Biochemist: What is the target, and where does the binder sit?

Structural biologist: It is fructose-bisphosphatase from Ecdysozoa, possibly just one domain. The site combines hydrophobic helical surface with neighboring loops. All structures and outcomes here are predictions, not measurements.

Biochemist: The target sequence is: MLDPSIGEFLLTDRDIKIPKRGKIYSINEGYEYSWDEAIREYVKSKKDPSQGKPYGARYVGSMVADVHRTLKYGGIFMYPATKDAPKGKLRLLYECIPMAYIMEQAGGLASTGSGRILDIVPENIHERSPIFLGSKEDVEDVLSIIKKHKK

Our 93-residue minibinder starts as: SDEAEARRNFMQGFAFALLRLLAMRGEGSREEVQRAADEMIEAARPFFTLEDLREELERVNELIREVAGDRMRLEAYADERGRPAIRVRLSHQ

Backbone model:
Amino acid sequence: MLDPSIGEFLLTDRDIKIPKRGKIYSINEGYEYSWDEAIREYVKSKKDPSQGKPYGARYVGSMVADVHRTLKYGGIFMYPATKDAPKGKLRLLYECIPMAYIMEQAGGLASTGSGRILDIVPENIHERSPIFLGSKEDVEDVLSIIKKHKK
Amino acid sequence: SDEAEARRNFMQGFAFALLRLLAMRGEGSREEVQRAADEMIEAARPFFTLEDLREELERVNELIREVAGDRMRLEAYADERGRPAIRVRLSHQ
């Protein structure tokens, strides 16, 4: 259902273009011990001052709100697979796909970690997917780390 | 049913994405918004009959009107192959 706050979001920021790289990462760090090594490595790299100026951490826990912030300021929103949810938590058809479309139209990327969200053909209406979406360079960075760990 | 709720949730996200695209591109963007509709519905098509789309679009168009007035309206139709599809109607300037 459309939440009234969605309507306010849709109407208040008409000229958002996502920067190629942001300074914010977004992930529920409460699941840190359930992440695989690639995700731990990526998040560590955003905190480590030897890797450049550390990113800010922001996580509202409402996908629409976190995507809106990401569109406005750049950066990356992530909901990866975890040990307890190996296919991720968010619904591919009705959560990931619409947000992926918005992100791509703004000049960003949206990936499952192994492929473009918008290339996936859902096999089940309730199917879940991991998602990494945001600024092009930020998403490419996490995908590079994921690929490195998949030997 | 769980499937009907999932279809309803998809149509809300679909409308949200199209309204956002309209906001980013402006009123002259019908072709871009229509292409977005075509691409998103392709992913969802196996889960909708034409009747499912008609039912959901009645409710979705009411929600669109509340948020964006008459700027956008969605219509279900059968494409050249008889498959469920959605036509985007934007208001003219």
């Amino acid at each position: 259902m459309l939440d009234p706050s969605i309507g306010e979001f849709l109407l208040t920021d008409r000229d958002i273009k996502i920067p190629k790289r942001g300074k914010i990462y977004s992930i529920n760090e409460g699941y840190e011990y359930s992440w695989d090594e690639a995700i731990r490595e990526y998040v560590k790299s955003k905190k480590d001052p030897s890797q450049g100026k550390p990113y800010g951490a922001r996580y509202v826990g409402s996908m629409v709100a976190d995507v809106h912030r990401t569109l406005k300021y750049g950066g990356i929103f992530m909901y990866p697979a975890t040990k307890d949810a190996p296919k991720g938590k968010l619904r591919l058809l009705y959560e990931c796909i619409p947000m992926a479309y918005i992100m791509e139209q703004a000049g960003g990327l949206a990936s499952t970690g192994s492929g473009r969200i918008l290339d996936i053909v859902p096999e089940n209406i309730h199917e879940r997917s991991p998602i990494f979406l945001g600024s092009k360079e930020d998403v490419e960075d996490v995908l590079s780390i994921i690929k490195k760990h998949k030997k | 049913s769980d499937e009907a709720e999932a279809r309803r949730n998809f149509m809300q996200g679909f409308a949200f994405a199209l309204l956002r695209l309209l906001a980013m591109r402006g009123e002259g963007s019908r072709e871009e918004v229509q292409r977005a509709a075509d691409e998103m519905i392709e992913a969802a098509r196996p889960f909708f009959t034409l009747e499912d789309l008609r039912e959901e679009l009645e409710r979705v168009n009411e929600l669109i009107r509340e948020v964006a007035g008459d700027r956008m309206r969605l219509e279900a139709y059968a494409d050249e192959r008889g498959r469920p599809a959605i036509r985007v109607r934007l208001s003219h300037q």

What happens when the binder's Arg25, in helix 1, goes to Gln?

Structural biologist: Predicted binding is reduced. Arg25 hydrogen-bonds to the backbone and side chain of target Gln105. The shorter Gln only grazes Gln105 and Asp15, and the lost bonds may explain the drop.

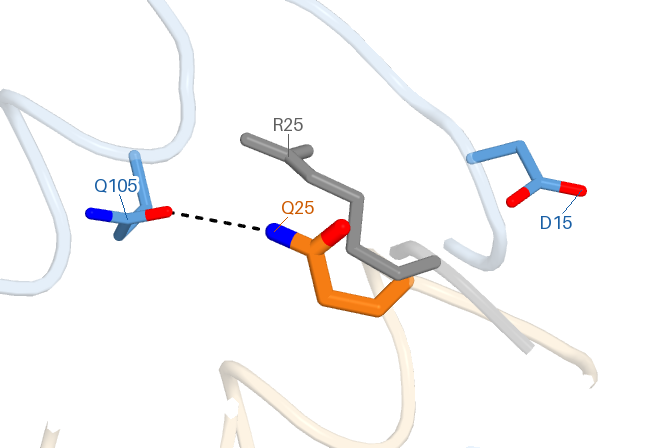
Arg25 to Gln near target Asp15 and Gln105, with the old side chain gray, the new orange and target residues blue. These views use one predicted model apiece and draw its polar contacts as dashes; some don't hold up in repeat predictions, and the text doesn't count them.

Biochemist: And Gln12 to Asn with Gly13 to Ala, in the same helix?

Structural biologist: The calculation favors this pair, making it the running best. Asn12 still touches target Met1 but loses the backbone hydrogen bond. Ala13 rests against target Pro98, which Gly hardly reaches. Its methyl may fill space and steady the helix, though neither mutation is isolated.

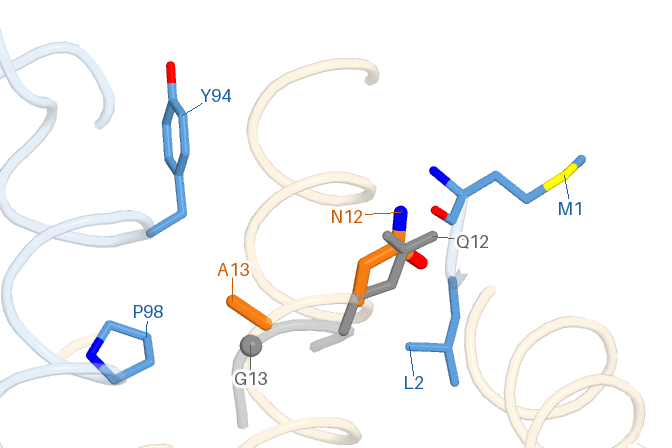
Gln12 to Asn and Gly13 to Ala, with target Met1, Leu2, Tyr94 and Pro98.

Biochemist: What about Ala17 to Ser with Ala23 to Leu, also in helix 1?

Structural biologist: That variant is predicted to bind much more weakly. Ser17 stays against target Ile102 and adds a hydrogen bond to the Pro98 backbone, while Leu23 meets target Leu10 as Ala does. These contacts don't explain the loss.

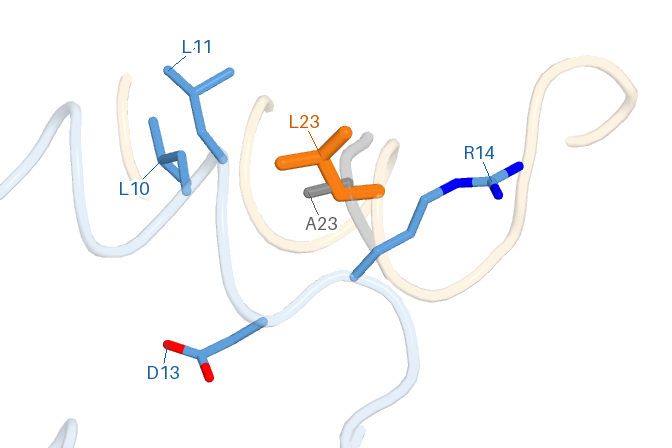
Ala23 to Leu, with target Leu10, Leu11, Asp13 and Arg14.

Biochemist: Near that helix's start, Ala6 to Met?

Structural biologist: The predicted effect is strongly negative. Ala6 nestles against target Tyr94 and Ile125. Met keeps both and reaches His126, but may be too bulky here.

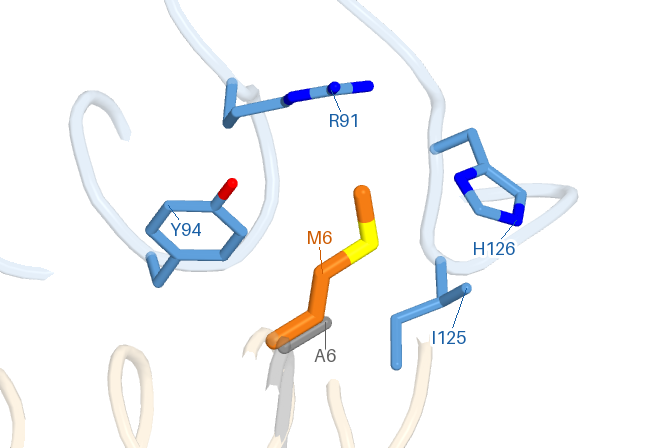
Ala6 to Met, with target Arg91, Tyr94, Ile125 and His126.

Biochemist: And Ala6 to Leu, with Val67 to Ala in helix 3?

Structural biologist: The calculation disfavors it. Leu6 also reaches target His126, and position 67 only brushes the target either way. Binder Phe16 and Leu63 lose target Ile6 and Leu2 respectively, so extra bulk might be shifting the binder.

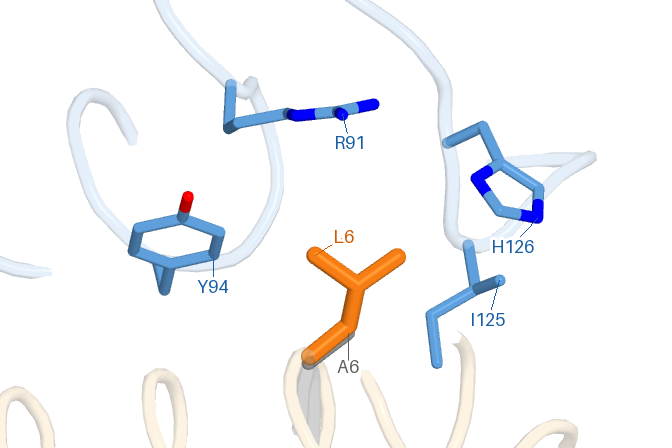
Ala6 to Leu, with target Arg91, Tyr94, Ile125 and His126.

Biochemist: How does Phe10 to Tyr with Ala17 to Gly fare?

Structural biologist: Predicted binding is greatly reduced. Tyr10 keeps Phe's contacts with target Leu93 and Tyr94, while Gly17 nearly loses Ile102. Either a poorly accommodated hydroxyl or the missing methyl could be responsible.

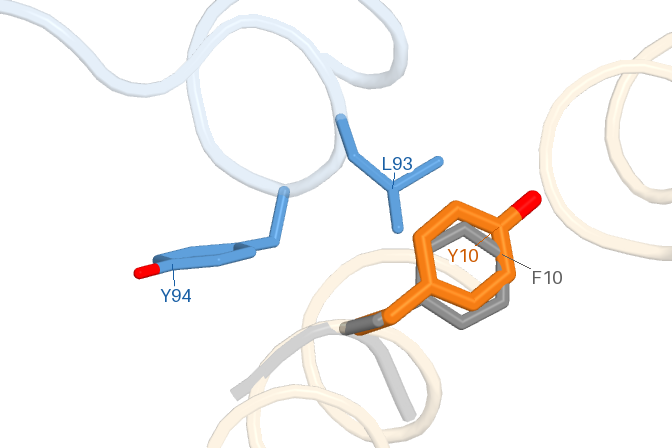
Phe10 to Tyr, with target Leu93 and Tyr94.

Biochemist: Suppose Ala6 to Met comes with Ala13 to Val?

Structural biologist: This is heavily disfavored by the calculation. No reliable binding arrangement emerges, so the new contacts are unknown. Met6 is already costly alone, leaving Val13's role beside target Pro98 unclear.

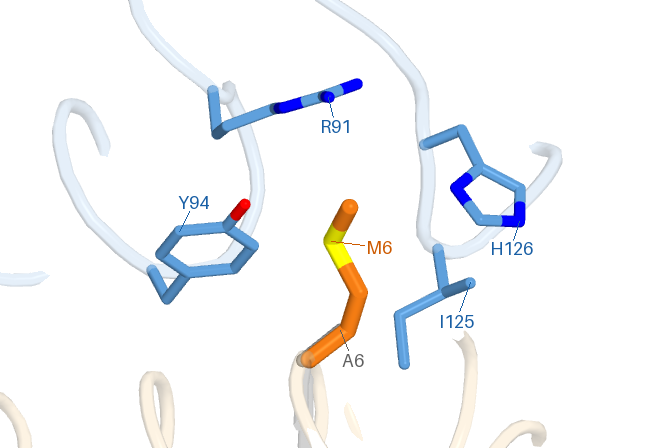
Ala6 to Met, with target Arg91, Tyr94, Ile125 and His126.

Biochemist: In helix 2, Met40 to Phe?

Structural biologist: Much weaker binding is predicted. Met40 lies against target Pro98 and Tyr101. Phe adds Ile97, but binder Leu63 loses target Leu2. The rigid ring probably fits less well than flexible Met.

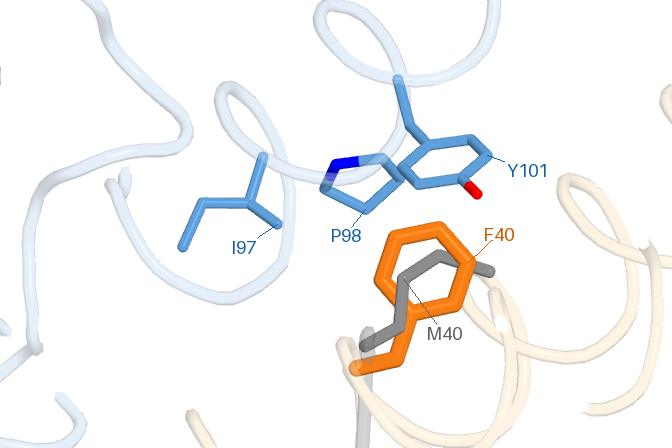
Met40 to Phe, with target Ile97, Pro98 and Tyr101.

Biochemist: What does Ala17 to Ser do alone?

Structural biologist: Its predicted effect is negative. Ser again bonds to the target's Pro98 backbone, which may not repay burying a hydroxyl beside Ile102. The earlier pair fares worse still, suggesting Leu23 adds its own cost.

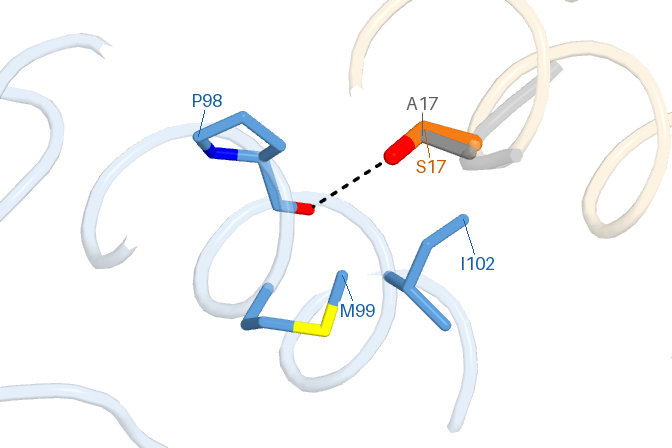
Ala17 to Ser, with target Pro98, Met99 and Ile102.

Biochemist: And Ala17 to Arg with Val67 to Ala?

Structural biologist: Predicted binding is sharply reduced, and the binder cannot be placed reliably. A long, charged side chain plausibly clashes where Ala meets target Ile102, though Ala67 may contribute.

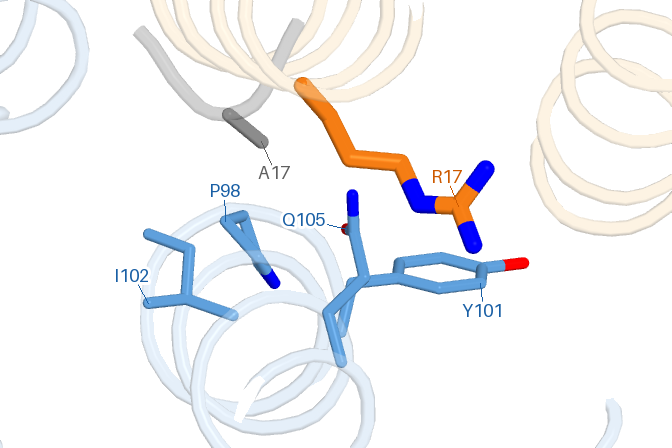
Ala17 to Arg, with target Pro98, Tyr101, Ile102 and Gln105.

Biochemist: What about Asp2 to Tyr in helix 1, with Glu39 to Arg in helix 2?

Structural biologist: Predicted binding is essentially unchanged, so the running best stays. Tyr2 leans on target His126, which Asp only skims. Arg39 trades Glu's hydrogen bond to target Tyr101 for one to the Leu118 backbone, while lying against both residues.

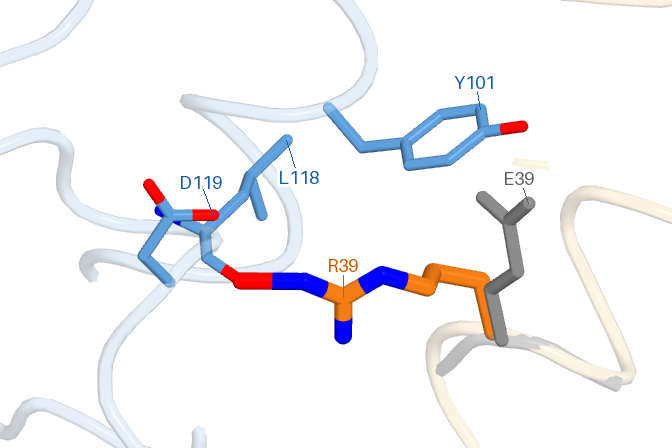
Glu39 to Arg, with target Tyr101, Leu118 and Asp119.

Biochemist: And Glu39 to Arg by itself?

Structural biologist: It is predicted to bind more tightly and becomes the running best. Arg again spans target Tyr101 and Leu118, and its backbone hydrogen bond and added packing seem to outweigh the like charge of nearby target Arg116. Tyr2 apparently cancels that gain.

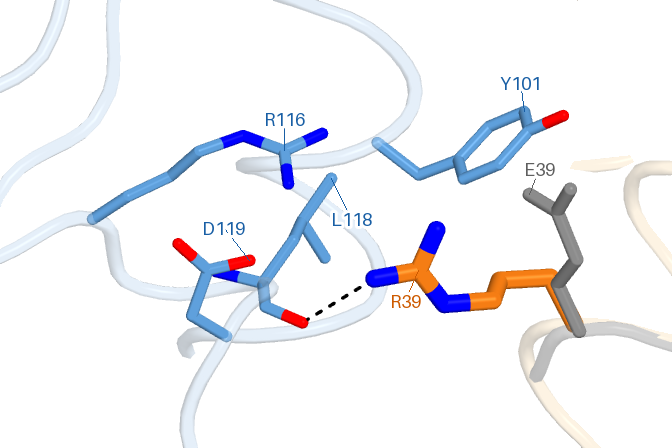
Glu39 to Arg, with target Tyr101, Arg116, Leu118 and Asp119.

Biochemist: Back in helix 1, Phe10 to Met with Ala13 to Tyr?

Structural biologist: The predicted effect is about neutral, and neither is kept. Met10 adds target Ile125, and Tyr13 extends beyond Pro98 to Val64, Tyr94 and Glu95. Binder Ala17, Ala44 and Phe47 lose target Ile102, Leu93 and Pro122 respectively, perhaps offsetting this.

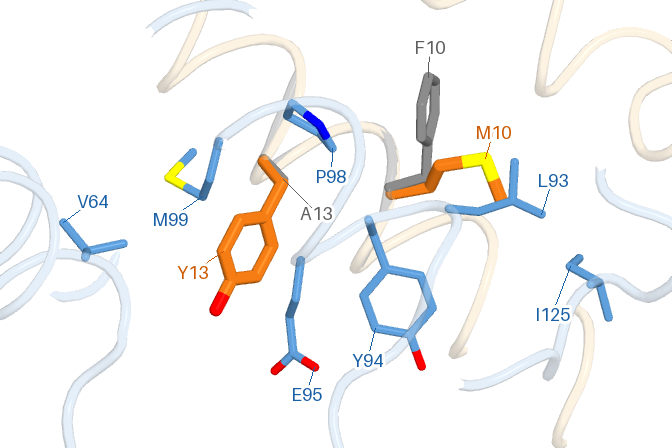
Phe10 to Met and Ala13 to Tyr, with target Val64, Leu93, Tyr94, Glu95 and Pro98.

Biochemist: Further along, Arg20 to Met with Leu21 to Met?

Structural biologist: Predicted binding hardly changes, so the running best stands. Met20 gives up Arg's salt bridge with target Asp13 and moves from Leu10 to Phe9, keeping Ile102. Met21 meets target Gln105 as Leu does. New packing elsewhere may balance lost backbone hydrogen bonds from binder Arg25 and Arg39.

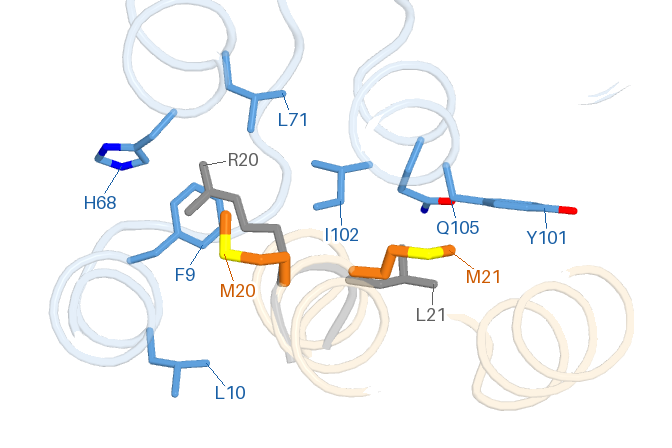
Arg20 to Met and Leu21 to Met, with target Phe9, Leu10, Ile102 and Gln105.

Biochemist: How about Ala23 to Glu, with Phe47 to Asp in helix 2?

Structural biologist: The calculation strongly disfavors it and finds no dependable placement. Ala23 normally touches target Leu11, while Phe47 covers Leu93 and the loop from Pro122 to Ile125. Charges probably suit these largely nonpolar contacts poorly.

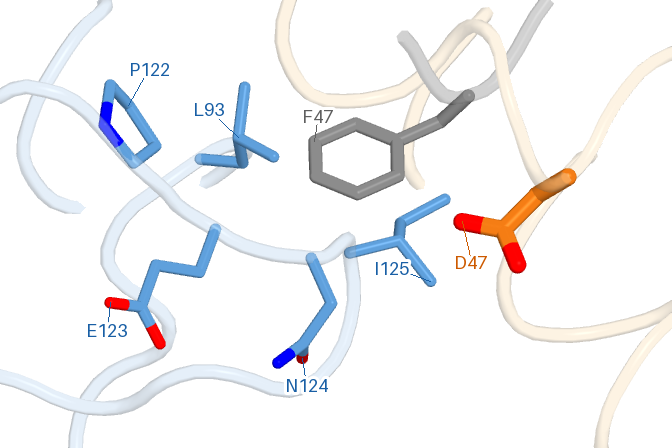
Phe47 to Asp, with target Leu93 and Pro122 through Ile125.

Biochemist: And Arg20 to Lys, with Ala44 to Phe in helix 2?

Structural biologist: This variant is predicted to bind far more weakly. Lys20 swaps the salt bridge for hydrogen bonds to target Thr12 and the Phe9 backbone. Phe44 touches target Leu93 as Ala does, but binder Phe10 loses Leu93 and Tyr94, possibly crowded out by the new ring.

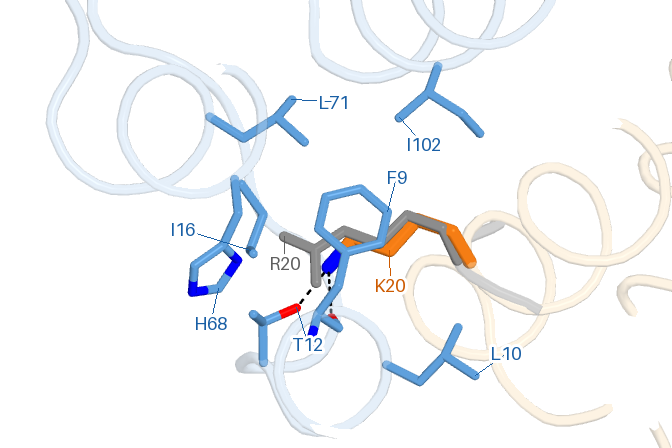
Arg20 to Lys, with target Phe9, Leu10, Thr12 and Ile102.

Biochemist: What of Arg20 to Gln with Arg25 to Lys?

Structural biologist: Predicted binding is improved, giving a new running best. Gln20 loses the salt bridge but keeps target Leu10 and Ile102, and hydrogen-bonds to the Leu11 backbone. Binder Phe16 gains target Phe9 and Ile102. Lys25 loses the Gln105 bonds and nears like-charged target Lys17, so Gln20 looks the likelier contributor, though neither is isolated.

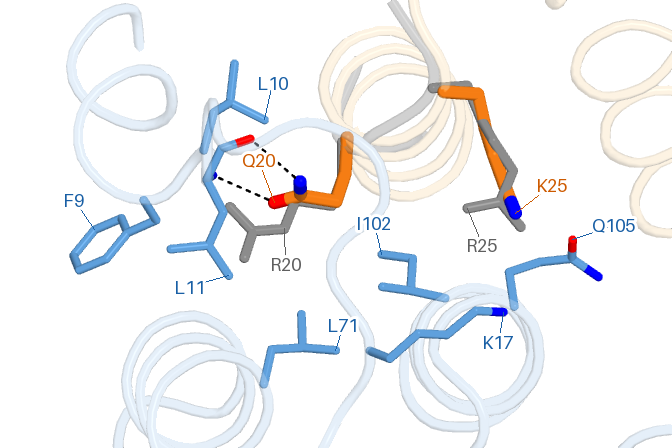
Arg20 to Gln and Arg25 to Lys, with target Leu10, Leu11, Lys17, Ile102 and Gln105.

Biochemist: And Glu3 to Pro, early in helix 1, with Phe47 to Asp?

Structural biologist: The predicted effect is large and negative. Pro3 loses Glu's faint contact with target Ile125 and His126, and Asp47 retains only Ile125 of Phe's broad patch. Losing the ring is the likelier cause, since both Asp47 variants suffer.

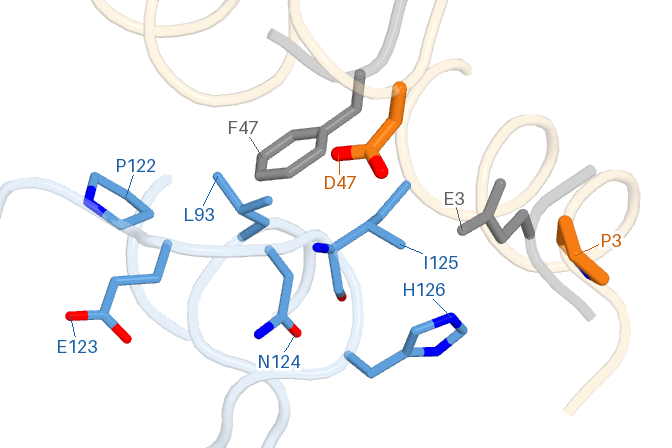
Phe47 to Asp and Glu3 to Pro, with target Leu93 and Pro122 through His126.

Biochemist: Which design is best overall?

Structural biologist: The one carrying Gln12 to Asn, Gly13 to Ala, Arg20 to Gln, Arg25 to Lys and Glu39 to Arg. It is predicted to bind far more tightly than the start, with a confidently modelled interface.

Its sequence is: SDEAEARRNFMNAFAFALLQLLAMKGEGSREEVQRAADRMIEAARPFFTLEDLREELERVNELIREVAGDRMRLEAYADERGRPAIRVRLSHQ

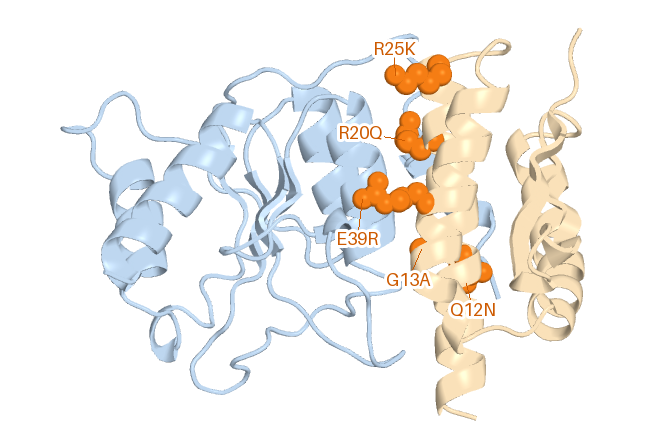
The final complex, with the target pale blue, the binder pale orange and side chains differing from the start as orange spheres.

Biochemist: So what does this target want from a binder?

Structural biologist: The predictions favor a hydrophobic core. Binder Phe10 and Phe47 cover the region around target Leu93, and flexible Met40 meets Pro98. Binder Phe16, never mutated here, fills the patch around target Phe9, Val64 and Ile102.

They favor Ala at binder positions 6 and 17, and probably 23 and 44, while position 13 can take more bulk, at least alongside Met10. At the rim, they favor polar side chains that reach the target's backbone: Arg39 and, less certainly, Gln20.

They argue against bulk at position 6, Phe at 40, polar residues at 17, Gln at 25 and Asp at 47. Extra contacts alone do not ensure tighter predicted binding.